Designing a minibinder for a LIM domain protein

The target is a LIM zinc-binding domain-containing protein from Chromadorea.

Target sequence: MEHCAAAVDRRLCPHCNGSINDQVRRREIDEDAILALNRLWHPDHFICNACRRPIRQTFQVADNHPYCVHCFASKFNPKCAGCHETLIDSCLLAFDRHWHPRCFCCSTCNMPLPNGEYYVVDDKPYDRDCHWLKRLEKREHMDREKM

Starting binder: QLRLYFYVRRKAVIRRPGSGRTYSAISGEVVEEVEEVRLENAPEEVFLQVGEEVVPVPRSEVERYERRFREALRAGLSEEEAERLIYEEARRAQ

Co-folded model of the target and the binder:
């Protein structure tokens, strides 16, 4: 009793401040309570902070709030630099930005870049053929300036 | 201004967009941890281009090849001859 006088009562469900049965503990192989965020929760009260559904399997944490995996991704994943939609599955990293593969395109022809390989002219991405044409344009401009 | 043409090829890094710890609601234990994606240091390759031909070069050698190109021009070579000379030097060093 004295050793627990200053401690938070971890037996109380944070959602409803209700008592959790002593037999409802993870260490005792009891499936009636959720042990998360250093607290015990009634199963129906351990809910995603976004969709408000009970979390049954896996979750992530932000700002001391639990989220189901789907809502966490929707809320906290980076956004595509091309379409500004949240990235869910996979992304490319280029130019200090995140991109959907379909959104990371050649600056001339607007086709997605094969295998993520690209050529840089004036800080813009190009496929091999379009980059060649862009470099010929730059060389022609420089030649005119030498006249 | 007479110059050698160098260009850069990069490969976009493919990653999962999410990061952080995933916990089991059943056990309370961490079941997955993904490190935060860093937006830096994309791999790159530098190439010297002469006409339609290209050869990879180390980035650290670009200035040296430019200097040798200027030296060749001062020695009387045409622009095309100097470009070819440097290209062949770079290809041999590959």
């Amino acid at each position: 009793m004295e050793h627990c006088a200053a401690a938070v009562d971890r037996r109380l469900c944070p959602h409803c401040n209700g008592s959790i049965n002593d037999q409802v503990r993870r260490r005792e192989i009891d499936e009636d309570a959720i042990l998360a965020l250093n607290r015990l929760w009634h199963p129906d009260h351990f809910i995603c902070n976004a969709c408000r559904r009970p979390i049954r399997q896996t979750f992530q944490v932000a700002d001391n709030h639990p989220y189901c995996v789907h809502c966490f991704a929707s809320k906290f994943n980076p956004k595509c630099a091309g379409c500004h939609e949240t990235l869910i599955d996979s992304c490319l990293l280029a130019f200090d930005r995140h991109w959907h593969p379909r959104c990371f395109c050649c600056s001339t022809c607007n086709m997605p870049l094969p295998n993520g390989e690209y050529y840089v002219v004036d800080d813009k991405p190009y496929d091999r053929d379009c980059h060649w044409l862009k470099r010929l344009e730059k060389r022609e401009h420089m030649d005119r300036e030498k006249m | 201004q007479l110059r050698l043409y160098f260009y850069v090829r990069r490969k976009a890094v493919i990653r999962r967009p999410g990061s952080g710890r995933t916990y089991s609601a059943i056990s309370g234990e961490v079941v997955e941890e993904v490190e935060e994606v860093r937006l830096e240091n994309a791999p790159e390759e530098v190439f010297l281009q002469v006409g339609e031909e290209v050869v990879p070069v180390p980035r650290s050698e670009v200035e040296r090849y430019e200097r040798r190109f200027r030296e060749a021009l001062r020695a009387g070579l045409s622009e095309e001859e100097a470009e070819r000379l440097i290209y062949e030097e770079a290809r041999r060093a590959q």

Every structure and binding outcome here comes from computation, not experiment.

1. Q: Predicted gain, loss or no change from methionine in place of the binder's Ser24 and tyrosine in place of its Ile26? A: A large loss. The original residues only graze the target, around Gln57, yet the variant cannot be placed reliably. Added bulk may be to blame, from either substitution or both.

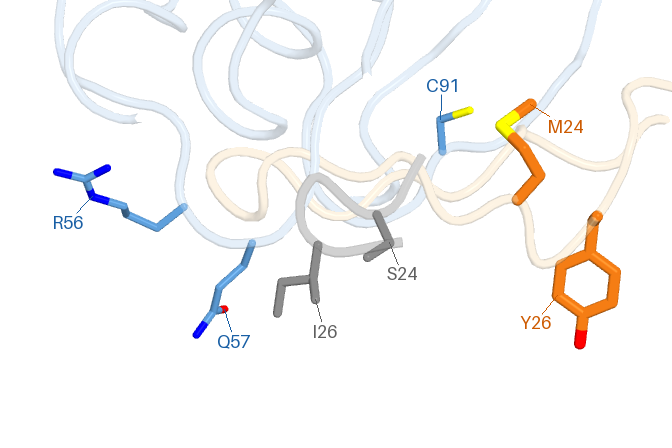
Met24 and Tyr26 near target Arg56, Gln57 and Cys91, with old side chains gray, new ones orange and target residues blue. Only one of the repeated predictions is pictured each time, with dashes for its possible hydrogen bonds; a bond that most other predictions lack is treated as absent in the text.

2. Q: Do leucine in place of Phe6 and leucine in place of Pro17 reduce predicted binding? A: Yes, sharply. Phe6 makes a backbone hydrogen bond to target Arg135, and loop residue Pro17 nestles against target Asn77, Pro78 and Leu87 through Ser90. The variant has no dependable pose, and neither leucine can be singled out.

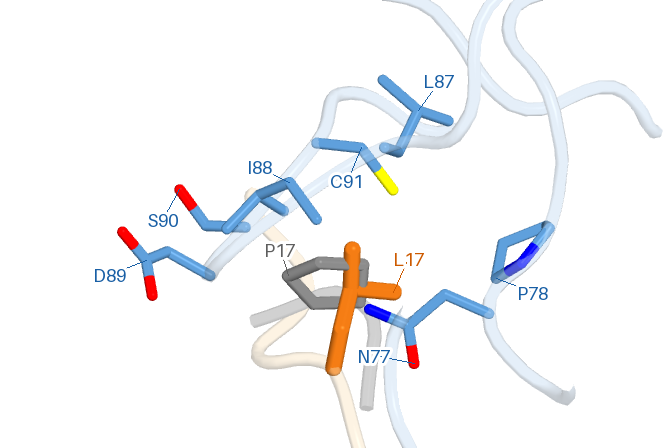
Leucine in place of Pro17, beside target Asn77, Pro78 and Leu87 through Cys91.

3. Q: Is predicted binding improved by asparagine in place of Leu39? A: It appears not; little changes. This strand leucine rests on target Leu93, Asp96 and His98, whereas asparagine just brushes Asp96. That packing seems dispensable, and Leu39 stays.

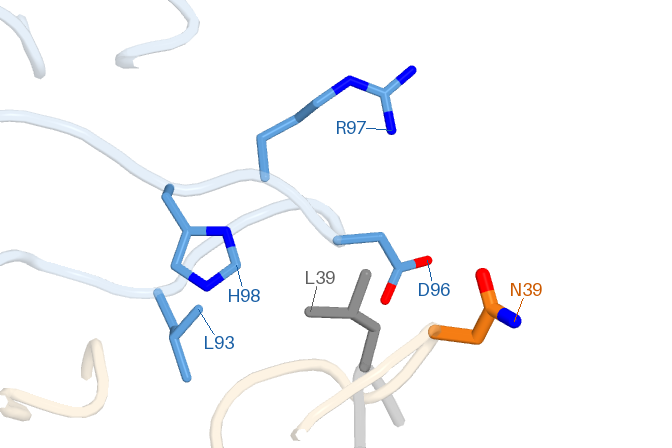
Asparagine in place of Leu39, near target Leu93, Asp96 and His98.

4. Q: Is the variant with proline in place of Leu2 predicted to bind more strongly? A: No, it appears comparable. Neither residue keeps steady contact with the target from this terminal loop, so the starting design remains the current lead.

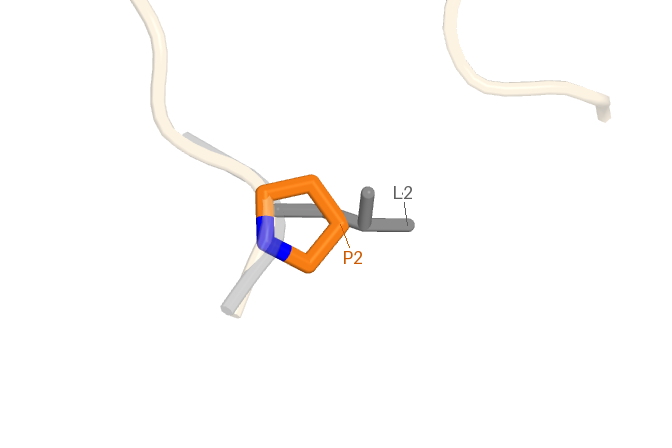
Proline in place of Leu2, with no target residue close enough to draw.

5. Q: Going by predicted binding, would I regret ordering phenylalanine in place of Gln1? A: Not really; it is about unchanged. Glutamine has no lasting contact, and the ring only skims target Asp143, an unpromising partner for a nonpolar group. Gln1 stays.

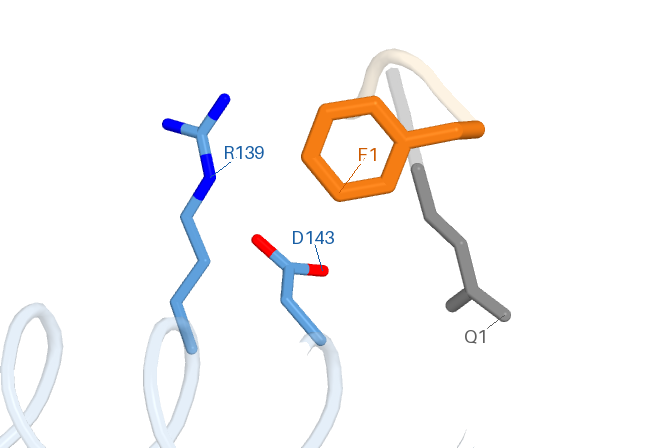
Phenylalanine in place of Gln1, near target Arg139 and Asp143.

6. Q: Up, down or flat: where does predicted binding go with tyrosine in place of Leu2 and lysine in place of Arg10? A: Flat. Tyr2 grazes target Arg139. Lys10 keeps arginine's backbone pairing and packing with target Tyr118 but loses target Val120. Backbone hydrogen bonds can survive a side-chain swap, which may explain the tolerance. Neither substitution is kept.

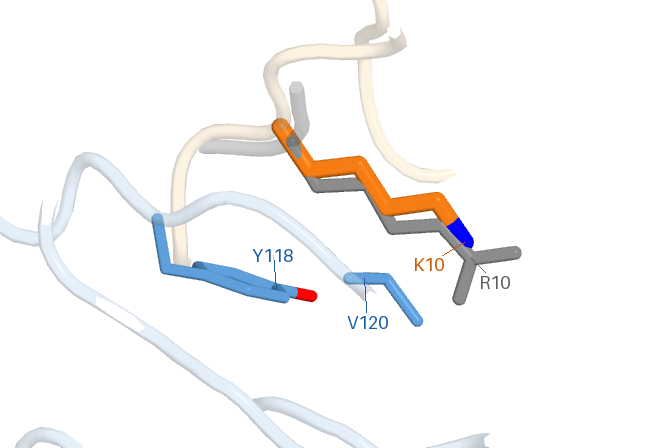
Lysine in place of Arg10, beside target Tyr118 and Val120.

7. Q: Predicted gain, loss or no change from leucine in place of Ala12 and tyrosine in place of Pro17? A: Loss. Loop residue Ala12 fits against target Leu92 and Gly116, pairing with the glycine's backbone, while Pro17 lies along the target's loop around Ile88. With both enlarged, the pose becomes uncertain, perhaps through crowding at either site.

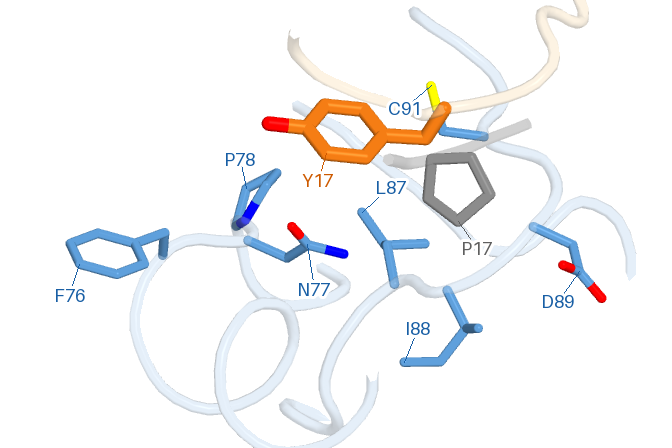
Tyrosine in place of Pro17, beside target Phe76 through Pro78, Leu87 through Asp89, and Cys91.

8. Q: Do valine in place of Arg3 and leucine in place of Ile26 reduce predicted binding? A: No, it holds. Position 3 gives up a faint contact with target Met142. Position 26 shifts from grazing target Arg56 and Gln57 to grazing Asp30, Ala33 and Gln57. These marginal exchanges are not carried forward.

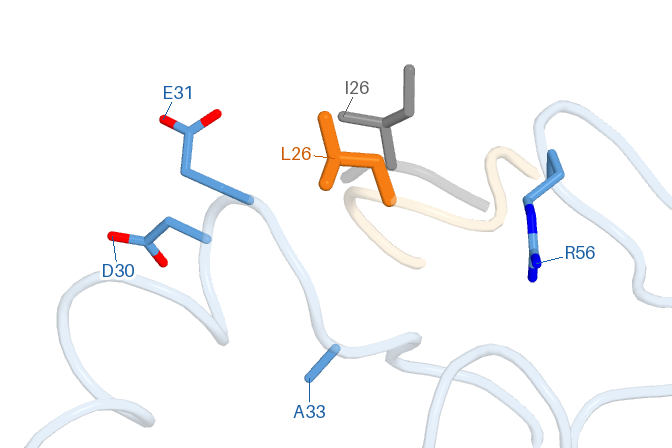
Leucine in place of Ile26, near target Asp30, Glu31, Ala33 and Arg56.

9. Q: Is predicted binding improved by histidine in place of Arg10? A: It appears so. Like arginine, histidine pairs with the backbone of target Tyr118 and lies against Tyr118 and Val120, so its contacts do not explain the gain. A compact aromatic ring may suit this strand site better than a long, flexible chain. This variant becomes the current lead.

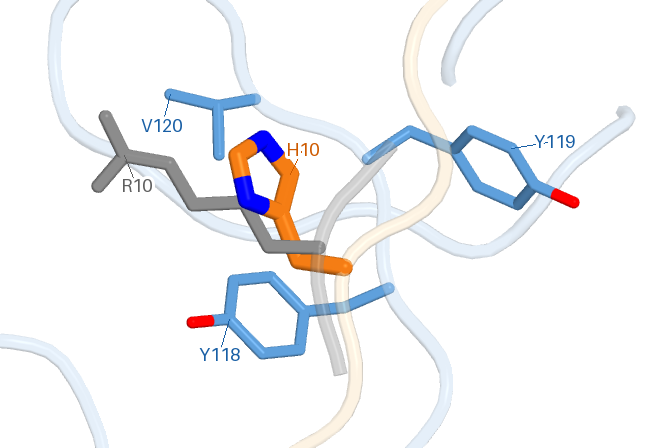
Histidine in place of Arg10, beside target Tyr118, Tyr119 and Val120.

10. Q: Is the variant with aspartate in place of Tyr5 and tyrosine in place of Lys11 predicted to bind more strongly? A: Yes, it appears so. Loop position 5 trades packing on target Trp132 and Arg135 for salt bridges to Arg135 and Arg139. Tyr11 leans on target Glu117 as lysine does, and the binder's Arg9 gains a hydrogen bond to target Tyr119. Charge pairing is a plausible cause, but the credit cannot be divided. Both substitutions join the current lead.

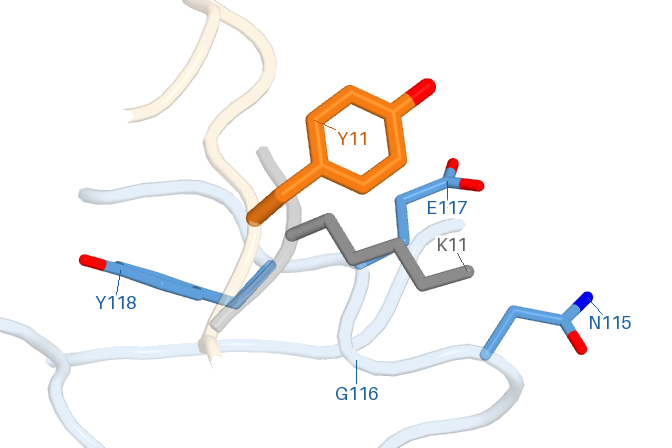
Tyrosine in place of Lys11, near target Asn115 through Tyr118.

11. Q: Going by predicted binding, would I regret ordering histidine in place of Arg15 and methionine in place of Pro17? A: Not really; it stays much the same. His15 adds packing on target Cys91. Met17 retains proline's contacts and adds target Ser90 and a backbone bond to Asp89. The binder's Leu39, however, loses its packing, and neither substitution is kept. Evidently position 17 can accommodate a longer, flexible side chain, at least alongside His15.

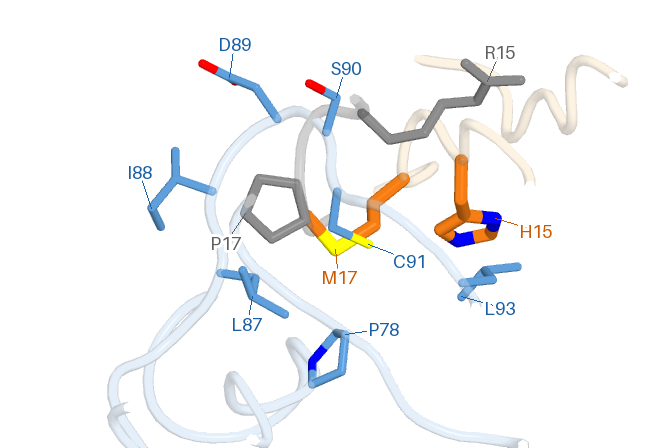
His15 and Met17, beside target Pro78, Leu87 through Cys91, and Leu93.

12. Q: Up, down or flat: where does predicted binding go with serine in place of Ala12? A: Far down. Alanine's methyl group sits against target Leu92 and Gly116, and with serine no convincing pose emerges. The site is probably snug and nonpolar, leaving a hydroxyl without a partner. That would also fit trial 7, where leucine may be too large.

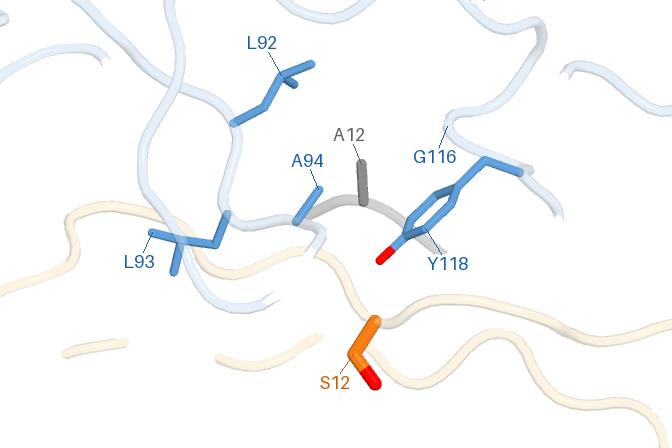
Serine in place of Ala12, near target Leu92 through Ala94, Gly116 and Tyr118.

13. Q: Predicted gain, loss or no change from leucine in place of Asp5 and proline in place of Tyr11? A: A large loss. The variant has no reliable pose. Leucine cannot reproduce aspartate's salt bridges to target Arg135 and Arg139. Proline replaces a ring resting on target Glu117 and may distort the strand between the backbone bonds of His10 and Ala12. Either could be responsible.

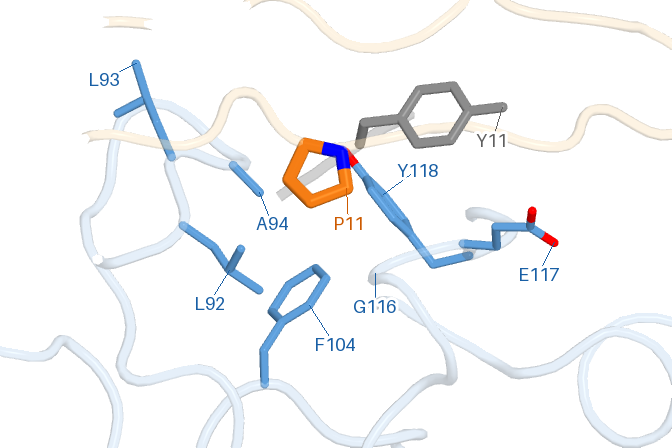
Proline in place of Tyr11, near target Leu92 through Ala94, Phe104 and Gly116 through Tyr118.

14. Q: Does methionine in place of Tyr23 reduce predicted binding? A: No, it holds. Both strand residues pair with the backbone of target Phe59 and press against Phe59 and Val61. Hydrophobic bulk seems sufficient here, with or without a ring. The current lead keeps Tyr23.

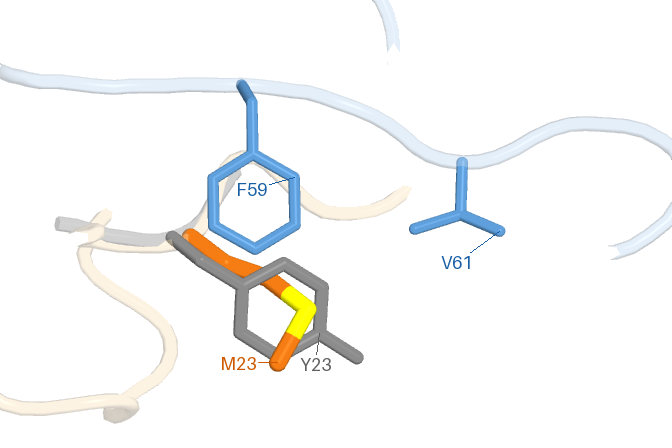
Methionine in place of Tyr23, against target Phe59 and Val61.

15. Q: Is predicted binding improved by glutamate in place of His10? A: It appears not; it worsens greatly. Glutamate keeps the backbone pairing with target Tyr118 and even adds a hydrogen bond to that residue, so the contacts do not explain the drop. Since arginine, lysine and histidine are all tolerated, negative charge may be the problem, perhaps because target Glu117 is nearby.

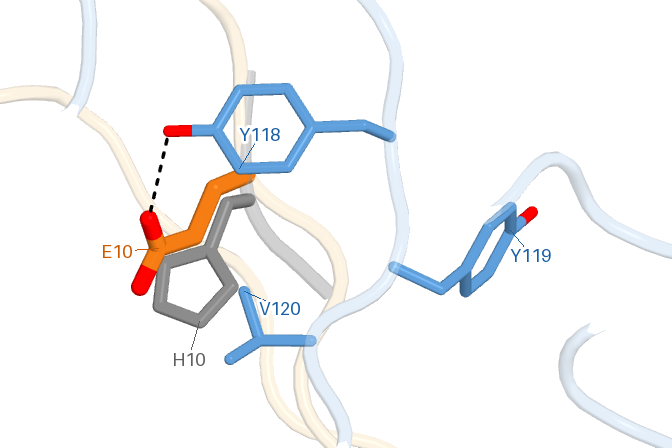
Glutamate in place of His10, beside target Tyr118, Tyr119 and Val120.

16. Q: Is the variant with isoleucine in place of Arg15 predicted to bind more strongly? A: Yes, it appears so. Isoleucine preserves the backbone pairing with target Cys91 and the packing on Leu93, and it also packs on Cys91. Elsewhere, the binder's Ala25 gains a backbone bond to target Leu35, and its Val54 meets target Trp132. His15 also reaches Cys91 in trial 11 without a net gain, so isoleucine's nonpolar, strand-favoring shape may be what matters. It joins the current lead.

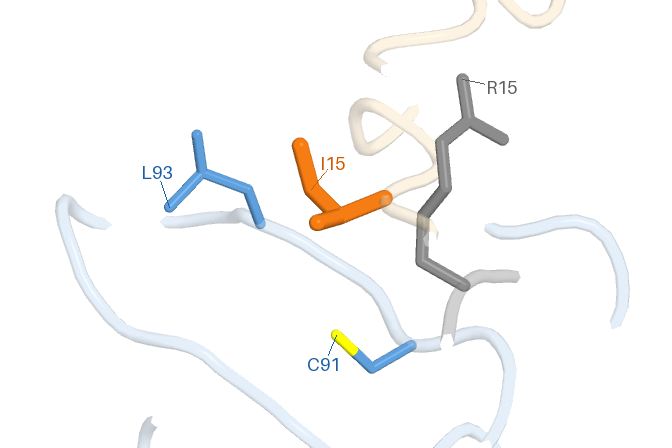
Isoleucine in place of Arg15, against target Cys91 and Leu93.

17. Q: Going by predicted binding, would I regret ordering glutamate in place of Asp5 and leucine in place of Ser27? A: Probably; it gets worse. Glu5 keeps the salt bridge to target Arg135, but Leu27 loses serine's light touch on target Leu35. The binder's Ala25 also loses its bond to Leu35 and its packing on Gln57, while Val54 leaves target Trp132. The loop around Ala25 may be disturbed, though neither substitution is isolated.

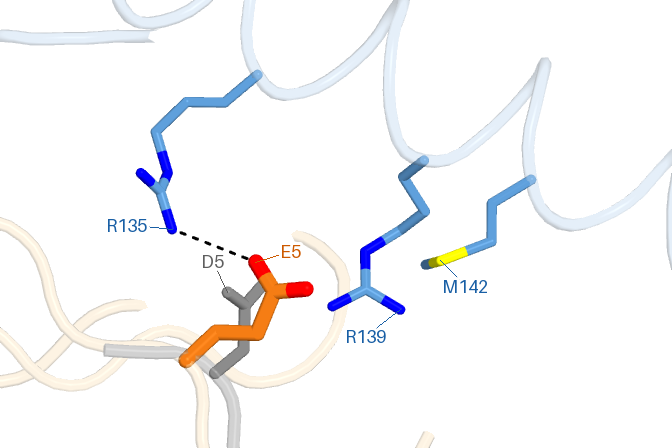
Glutamate in place of Asp5, near target Arg135, Arg139 and Met142.

The best design comes from trial 16 and carries Asp5, His10, Tyr11 and Ile15. It has a confidently modelled interface and is predicted to bind far better than the starting binder.

Final binder: QLRLDFYVRHYAVIIRPGSGRTYSAISGEVVEEVEEVRLENAPEEVFLQVGEEVVPVPRSEVERYERRFREALRAGLSEEEAERLIYEEARRAQ

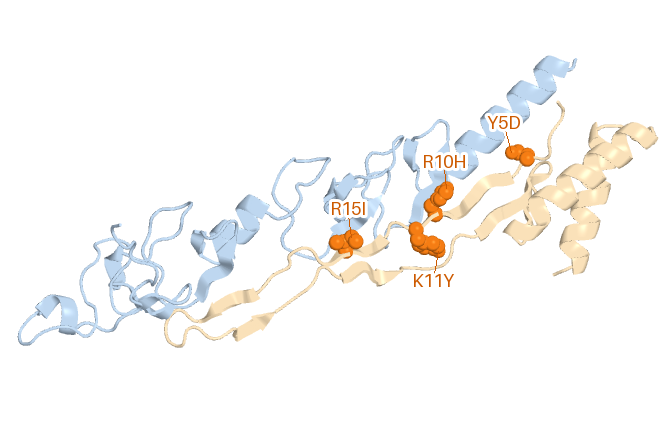
The final complex, with the target pale blue, the binder pale orange and the side chains that differ from the start as orange spheres.

The predictions favor a binder that pairs backbone to backbone with the target: positions 10 and 12 with target Tyr118 and Gly116, 13 and 15 with Leu93 and Cys91, and 23 and 25 with Phe59, Gln57 and Leu35. Among the side chains tried, they prefer histidine at 10, alanine at 12 and isoleucine at 15, and accept proline or methionine at 17 and tyrosine or methionine at 23. Aspartate at 5, facing target Arg135, is favored together with tyrosine at 11. The binder's Glu79 and Glu83 also meet that basic helix, at Lys146 and Arg139.

The clearest things to avoid are glutamate at 10 and serine at 12. Paired substitutions suggest caution with proline at 11, leucine or tyrosine at 17, and extra bulk at 12 or around 24 to 27. The changes tried at positions 1 to 3 and 39 offer little predicted benefit.